# Reshaping a nanobody, swap by swap

Our target is the FeS assembly SUF system protein from Alphaproteobacteria.

Here is its sequence: MAFTRDDIVAALKTVFDPEIPVNIWDMGLVYDIAIDDASVVIKMTFTSPTCPMMEELLEQVRDVVQRVTGDVPVRVDLVWTPAWDLSRMSDAARIELDLTEHGW

And here is our starting nanobody: EVQLVESGGGLVKPGGSLRLSCAASGFTFSSYNMAWFRQAPGKEREFVSAINRSGGTLYADSVKGRFTISRDNAKNSLYLQMNSLRAEDTAVYYCAADDNPFAVDLYDDDYDYWGQGTLVTVSS

Backbone model:
């Protein structure tokens, strides 16, 4: 393969919610990366169904992953179950938010 | 006219520290993602670190834990604190800016504005 799962994860780490200084991967918003010969499917969620920029962010996710996969098509599937919670954040993200969350 | 002007480069021994600055003008600094790239002699320009408009940061694996990116929107300035410098950090360091609202870019062809660079030499 011309790309690996680690390459896709590195691309996902470049994507942020405009309001939160933690990328979507370290937030635990990406639930699954399914790779086969014909396609890559990203399964992900948001912290709330009321986020006003969801469609735009999903398109950005597709675009950054598509740059990695080249000719292999990428689809991003939005899911709401299981619901996201704070336990899904990486240890590094919790440390970063603790430093920035002092005034939350 | 958009300008990005780097400063703070110089000669430093391995294990030393430098703080780079990038002064920005000609655009709404707080609306832009900012990044540092570097180019060593004979090599392609490579990503070092980025900070998005909301303060989210990203680091290349080779500098993680040693370099700290920061920004001061009131001063229209971007900084790179470089600690524990190594010979392989020797390069011209470039400041770059881009207005993508959702992603910082790892690739130099995606950035709109560039500085002229500041040379960092790490030598024993």
């Amino acid at each position: 393969m011309a790309f690996t799962r680690d390459d896709i994860v590195a691309a996902l780490k470049t994507v942020f919610d405009p309001e939160i200084p933690v990328n979507i991967w370290d937030m635990g918003l990406v639930y699954d990366i399914a790779i086969d010969d014909a396609s890559v499917v990203i399964k992900m969620t948001f912290t709330s169904p009321t986020c006003p920029m969801m469609e735009e962010l999903l398109e950005q996710v597709r675009d950054v992953v598509q740059r990695v996969t080249g000719d292999v098509p990428v689809r991003v599937d939005l899911v709401w179950t299981p619901a996201w919670d704070l336990s899904r954040m990486s240890d590094a993200a919790r440390i970063e938010l603790d430093l920035t969350e002092h005034g939350w | 006219e958009v300008q990005l002007v780097e400063s703070g480069g110089g000669l430093v021994k391995p294990g030393g520290s430098l703080r780079l600055s990038c002064a920005a003008s000609g655009f709404t600094f707080s609306s832009y993602n900012m990044a540092w790239f570097r180019q060593a002699p004979g090599k392609e320009r490579e990503f070092v670190s980025a900070i998005n408009r909301s303060g989210g940061t990203l680091y290349a694996d080779s500098v993680k834990g040693r370099f700290t990116i920061s920004r001061d929107n009131a001063k229209n300035s971007l900084y790179l604190q470089m600690n524990s410098l190594r010979a392989e950090d020797t390069a011209v360091y470039y400041c770059a800016a881009d207005d993508n609202p959702f992603a910082v870019d790892l690739y130099d062809d995606d950035y709109d504005y560039w500085g002229q660079g500041t040379l960092v030499t790490v030598s024993s």

Every structure and every effect on binding described here comes from computer prediction, not laboratory measurement.

## The CDR2 and CDR3 loops

Our first trial swaps the binder's asparagine 52 to histidine, serine 54 to aspartate and valine 104 to aspartate, numbering straight along the chain. Predicted affinity is far lower than at the start. Originally, Asn52 rests against target Phe16, Ser54 hydrogen-bonds to the backbone of target Pro18, and Val104 lies against target Thr14, their backbones hydrogen-bonded. The variant cannot be placed reliably. Perhaps this largely nonpolar patch disfavors negative charges, but we cannot single out one swap.

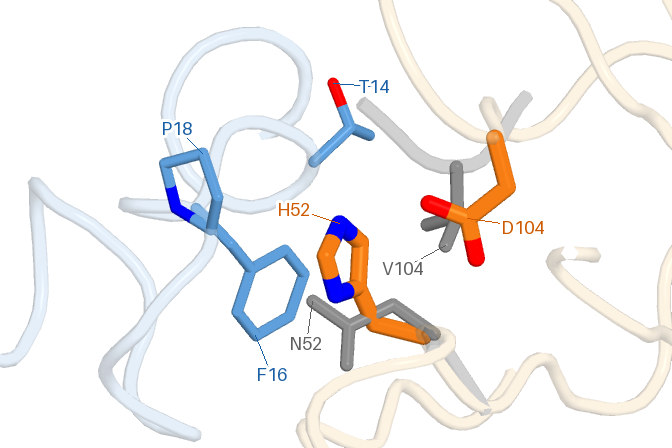
Valine 104 to aspartate and asparagine 52 to histidine are overlaid on the earlier pose, with old side chains gray, new ones orange, and target Thr14, Phe16 and Pro18 blue. In every panel, a dashed line is a polar contact in that particular model; the text counts only contacts that most of the models share.

Next we swap asparagine 100 to threonine, alanine 103 to leucine and valine 104 to serine. In the prediction, this looks like a far worse binder than the starting design. Asn100 only grazes target Gln60, while Ala103 tucks against target Val15 and Gln60. Leucine may be too bulky there, though we have no dependable structure to check.

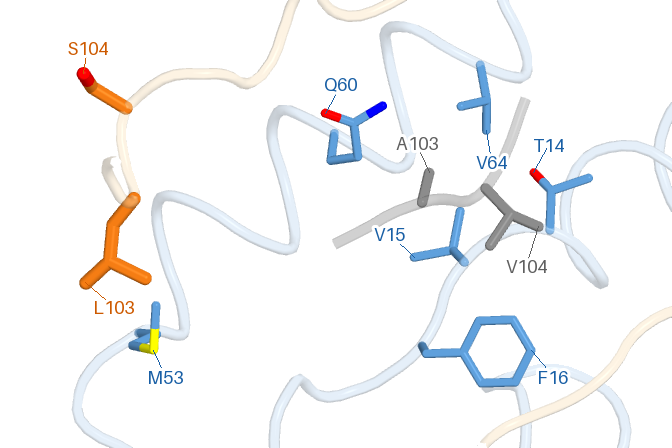
Alanine 103 to leucine and valine 104 to serine are overlaid on the earlier pose, near target Thr14, Val15 and Gln60.

The proline 101 to arginine variant shows improved predicted binding. Proline merely brushes target Pro18, whereas arginine forms a salt bridge with Glu56 on a target helix. Its reach and positive charge plausibly explain the gain. We carry Arg101 forward in the best design so far.

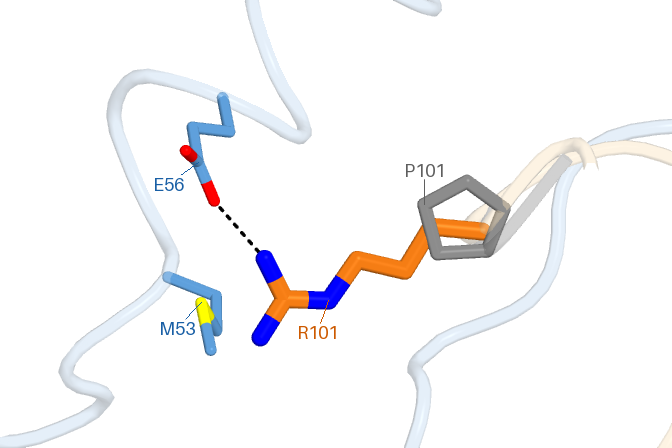
Proline 101 to arginine appears beside target Met53 and Glu56.

If we go ahead with glycine 56 to proline, leucine 58 to glycine and arginine 101 to tyrosine, the best design so far is predicted to remain much the better binder. Gly56 sits lightly by target Phe16 and Pro21, and Leu58 leans on target Thr14. The swaps restrict the backbone, remove that leucine side chain and take away the charge facing target Glu56. Any of these could matter, and no convincing complex emerges.

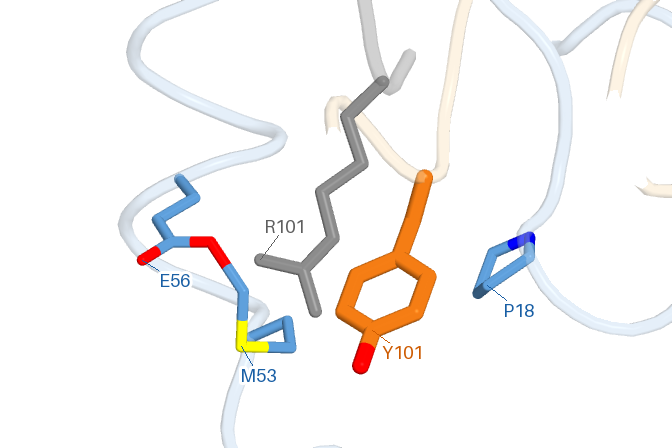
Arginine 101 to tyrosine is shown with target Pro18, Met53 and Glu56.

With serine 54 to tyrosine, aspartate 105 to serine and leucine 106 to tyrosine, the binder is expected to bind far more avidly. Tyr54 trades serine's hydrogen bond for packing on target Pro18, and aromatic rings often sit well against proline. Tyr106 keeps leucine's contact with target Thr14 and also reaches target Ala10, touching it and hydrogen-bonding to its backbone. Position 105 has no lasting contact before or after. We cannot divide the credit, and all three swaps join Arg101 in the best design so far.

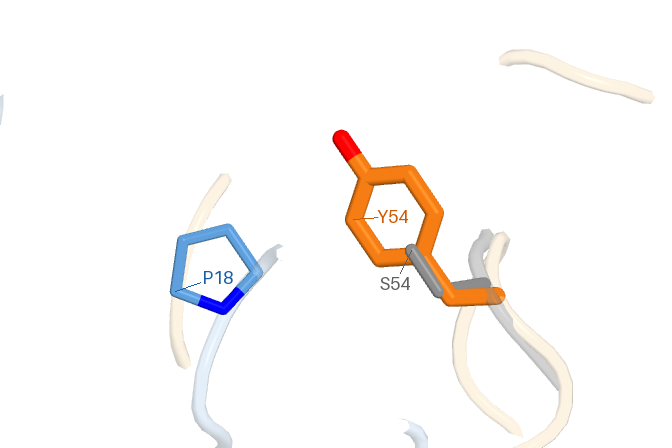
Serine 54 to tyrosine appears next to target Pro18.

## Around the target's Gln60 and Arg67

If this binder is given arginine 101 to tyrosine, alanine 103 to glycine and aspartate 110 to glutamate, it is predicted to bind worse. Notice that in the best design so far, Arg101 now lies against target Met53 instead of pairing with target Glu56. Tyr101 keeps that contact and adds target Pro18, while Glu110 preserves a salt bridge to target Arg67. But Gly103 gives up the packing on target Val15 and Gln60, and binder Asn100 loses a hydrogen bond it has by now formed with Gln60. Those losses may explain the decline.

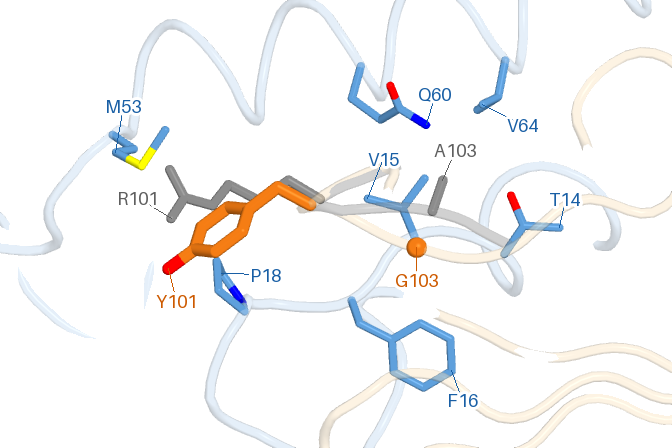
Alanine 103 to glycine and arginine 101 to tyrosine are shown with target Val15, Pro18, Met53 and Gln60.

For glycine 56 to alanine, asparagine 100 to glutamine and valine 104 to isoleucine, computed affinity is far lower than for the best design so far. Ala56 meets target Phe16 and Pro21, and Gln100 still hydrogen-bonds to target Gln60. Ile104 keeps the backbone bond to target Thr14 but shifts its packing to Phe16. Elsewhere, binder Leu58 leaves Thr14, binder Ala103 leaves target Val15, and binder Tyr106 loses its hydrogen bond. Small additions of bulk seem to disturb the wider fit.

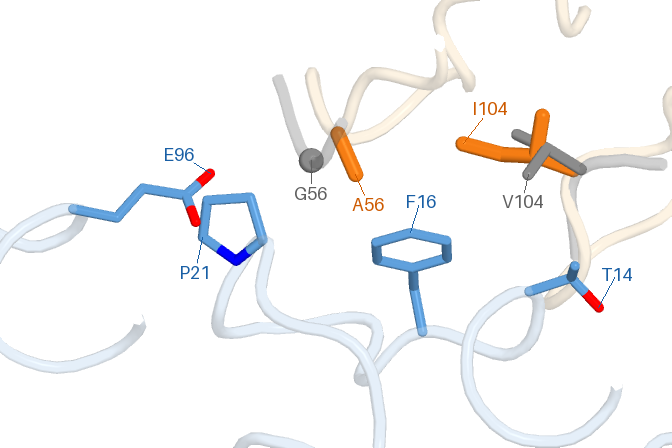
Valine 104 to isoleucine and glycine 56 to alanine appear with target Thr14, Phe16 and Pro21.

Now take asparagine 52 to glycine, asparagine 100 to aspartate and aspartate 110 to serine. As modelled, this looks like a much poorer binder. Position 52 loses its packing on target Phe16, position 100 its hydrogen bond to target Gln60, and position 110 its salt bridge to target Arg67. The nanobody also sits differently on the target, possibly because widely spaced supports go at once.

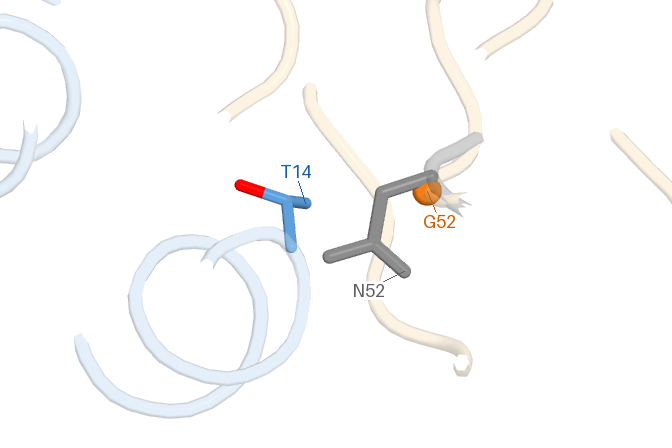
Asparagine 52 to glycine is shown near target Thr14, with the old binder overlaid on the new pose.

## The target's Phe16 loop and the neighboring helix

The glycine 56 to leucine variant shows sharply reduced binding in the prediction. Glycine only skims target Phe16, Pro21 and Glu96, while leucine reaches target Val22. Binder Tyr54 gains contacts along that loop, and binder Tyr106 loses its packing on target Ala10. These exchanges do not readily explain so large a drop.

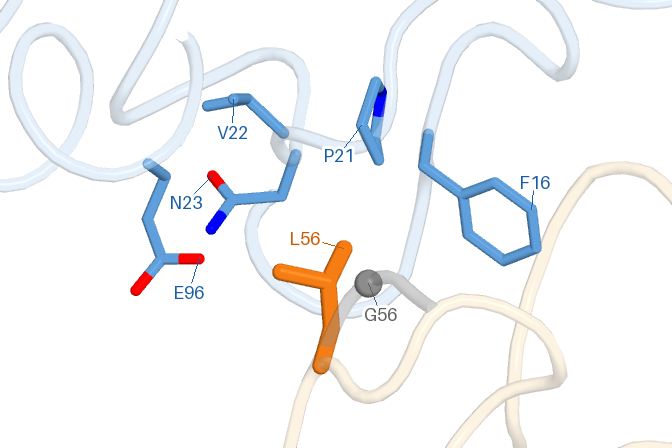
Glycine 56 to leucine appears among target Phe16, Pro21, Val22 and Glu96.

If we make the swaps glycine 56 to alanine, phenylalanine 102 to proline and tyrosine 107 to glycine, the best design so far is expected to stay far ahead. Consider what Phe102 does. Its backbone hydrogen-bonds to that of target Phe16, and it nestles among target Pro18, Met53, Glu56, Leu57 and Gln60. Proline has neither an aromatic ring nor a backbone NH, and Gly107 has no side chain to replace tyrosine against target Arg67. These are plausible costs, although the variant's placement is uncertain.

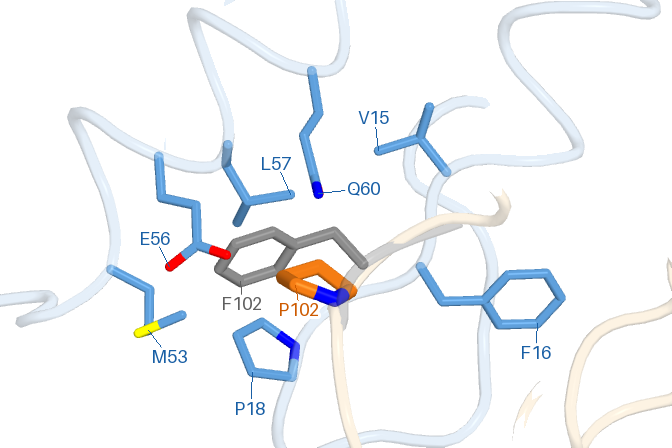
Phenylalanine 102 to proline is shown with target Phe16, Pro18, Met53, Leu57 and Gln60.

With tyrosine 54 to phenylalanine, the prediction is that the binder may well bind much as before. Without the hydroxyl, the ring makes only glancing contact with target Pro18 and Pro21. So neither the hydroxyl nor snug packing on Pro18 seems essential. We keep Tyr54.

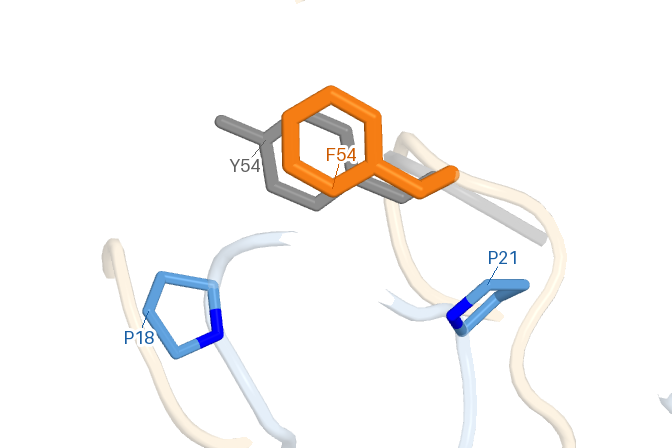
Tyrosine 54 to phenylalanine appears beside target Pro18 and Pro21.

Give the binder valine 104 to glutamine, and it is predicted to bind far worse. Yet Gln104 keeps the backbone bond and packing with target Thr14 and adds target Phe16, while binder Tyr54 gains packing too. The contacts do not explain this result. One possibility is that the site suits a compact, nonpolar side chain better than a long, polar one.

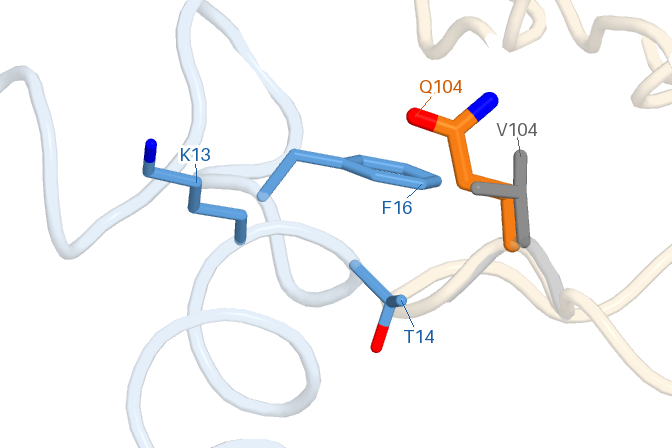
Valine 104 to glutamine is shown with target Lys13, Thr14 and Phe16.

Our next trial combines phenylalanine 102 to threonine, valine 104 to leucine and tyrosine 106 to methionine. Modelled affinity is far lower than for the best design so far. Threonine probably cannot fill the ring's space between the target's loop and helix, leucine changes the shape facing target Thr14, and methionine has no hydroxyl to offer target Ala10. Without a trustworthy structure, these remain inferences.

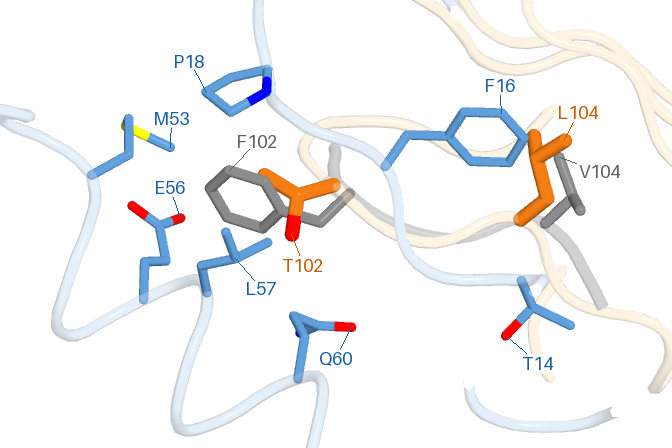
Phenylalanine 102 to threonine and valine 104 to leucine appear with target Thr14, Phe16, Met53 and Leu57.

The glycine 56 to glutamine variant looks, by prediction, like a far weaker binder. Glutamine settles against target Phe16 and Pro21 and hydrogen-bonds to the backbone of Pro21, so the new contacts give no reason for the loss. Since polar glutamine and nonpolar leucine both fare badly, perhaps the binder's loop needs a backbone shape that glycine adopts most easily.

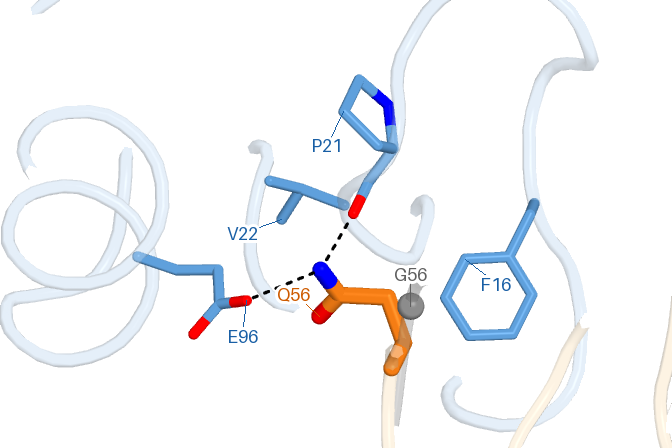
Glycine 56 to glutamine is shown near target Phe16 and Pro21.

The variant with asparagine 52 to aspartate, aspartate 98 to glutamate and phenylalanine 102 to glycine shows greatly reduced predicted binding. Asp98 has no stable target contact to lose, but the other swaps put a charge where Asn52 meets target Phe16 and delete the Phe102 ring. No reliable binding arrangement appears. We may suspect the missing ring, though this trial does not isolate it.

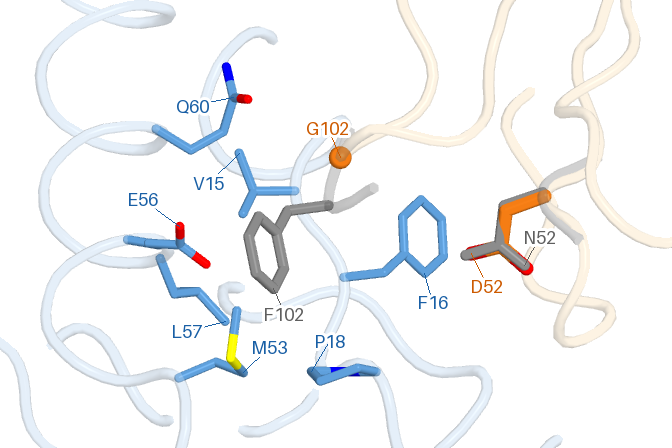
Phenylalanine 102 to glycine and asparagine 52 to aspartate are overlaid on the earlier pose, by target Phe16, Pro18, Met53 and Leu57.

If phenylalanine 102 to arginine, valine 104 to leucine and tyrosine 107 to tryptophan go ahead, the best design so far remains the better predicted binder by a wide margin. Arginine would bring charge toward the target's nonpolar Met53 and Leu57, while the other swaps enlarge the side chains facing target Thr14 and Arg67. Charge or crowding could be responsible, but the modelled complex is too uncertain to tell us.

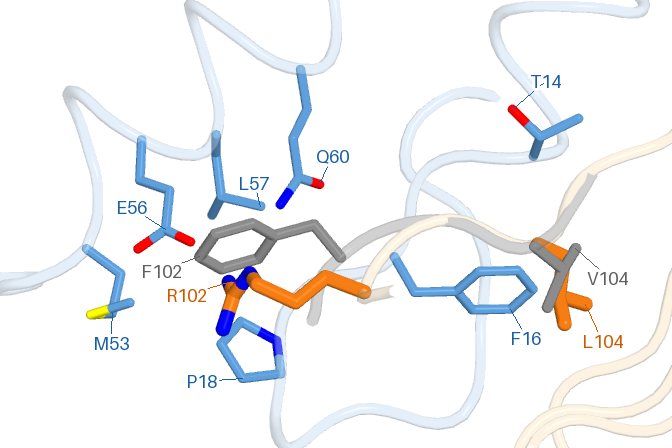
Phenylalanine 102 to arginine and valine 104 to leucine appear with target Thr14, Met53, Glu56 and Leu57.

## The CDR2 side of the interface

With asparagine 52 to alanine, the binder is expected to bind about as avidly as before. Alanine still rests on target Phe16, which suggests that a small side chain suffices and the amide adds little. The best design so far keeps Asn52.

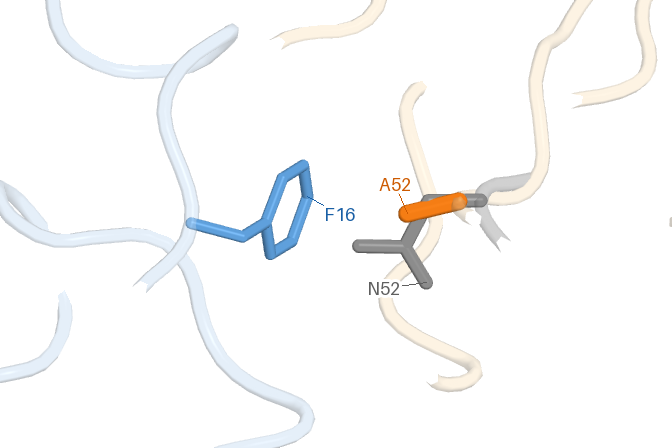
Asparagine 52 to alanine is shown beside target Phe16.

If the binder is given glycine 56 to lysine, the prediction says it will likely bind far worse. A long, charged side chain replaces glycine near target Phe16, Pro21 and Glu96. You might hope for a salt bridge to that glutamate, but the variant finds no well-defined position on the target. A need for glycine would again fit.

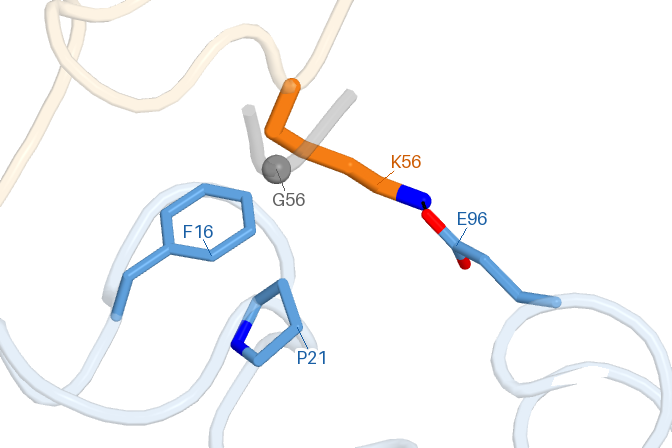
Glycine 56 to lysine appears with target Phe16, Pro21 and Glu96.

For glycine 56 to tyrosine, predicted affinity is far lower than for the best design so far. Tyrosine spreads across target Phe16, Pro21, Val22, Asn23 and Glu96, hydrogen-bonding to Asn23. Binder Tyr54 also gains contacts, although binder Leu58 comes away from target Thr14. All that added contact brings no net benefit, possibly because a side chain here strains the binder's loop.

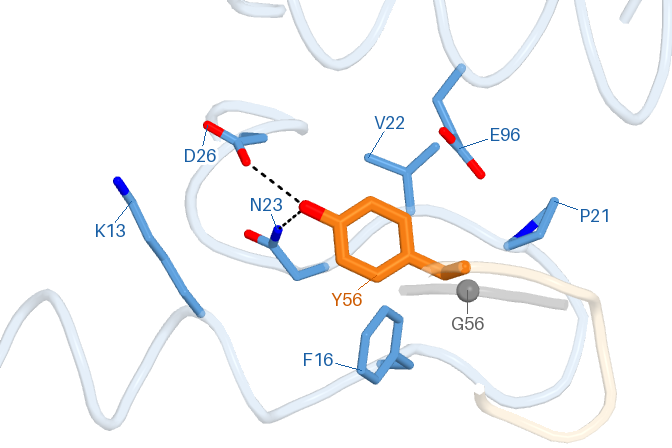
Glycine 56 to tyrosine is shown among target Phe16, Pro21, Val22, Asn23 and Glu96.

## The whole interface

The best design overall carries serine 54 to tyrosine, proline 101 to arginine, aspartate 105 to serine and leucine 106 to tyrosine. It is predicted to bind far better than the start, and its interface is modelled with confidence.

Here is its sequence: EVQLVESGGGLVKPGGSLRLSCAASGFTFSSYNMAWFRQAPGKEREFVSAINRYGGTLYADSVKGRFTISRDNAKNSLYLQMNSLRAEDTAVYYCAADDNRFAVSYYDDDYDYWGQGTLVTVSS

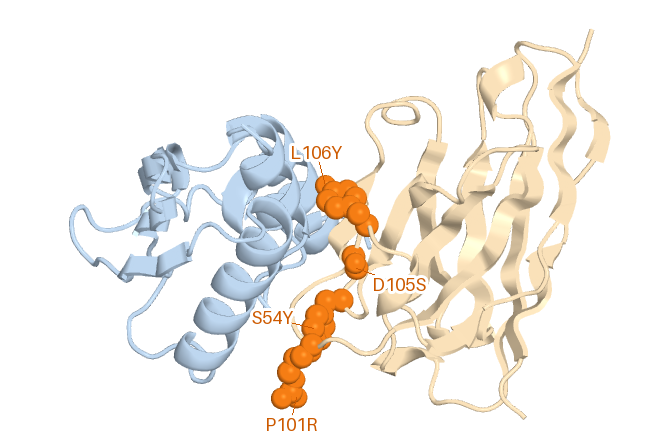
The whole final complex shows the target in pale blue and the binder in pale orange, with side chains that differ from the start as orange spheres.

So what does this target want? The predictions favor a CDR3 that pairs its backbone with target Thr14 and Phe16, using compact Val104 and aromatic Phe102, with small Ala103 between them. Around this core, binder Asn100 hydrogen-bonds to target Gln60, while binder Tyr107 and the acidic Asp109 and Asp110 engage target Arg67. Most of these roles are inferred from contacts and combined swaps.

The predictions also favor arginine over proline at 101, within reach of target Met53 and Glu56, and they favor Tyr54, Ser105 and Tyr106 as a set, with the rings on target Pro18 and Ala10. In CDR2, nonpolar Leu58 covers target Thr14, position 54 accepts tyrosine or phenylalanine, and position 52 accepts asparagine or alanine.

They argue against giving up the ring at 102, replacing Val104 with glutamine, or adding a side chain at Gly56. At both 56 and 104, a swap can add contacts and still leave predicted binding far weaker.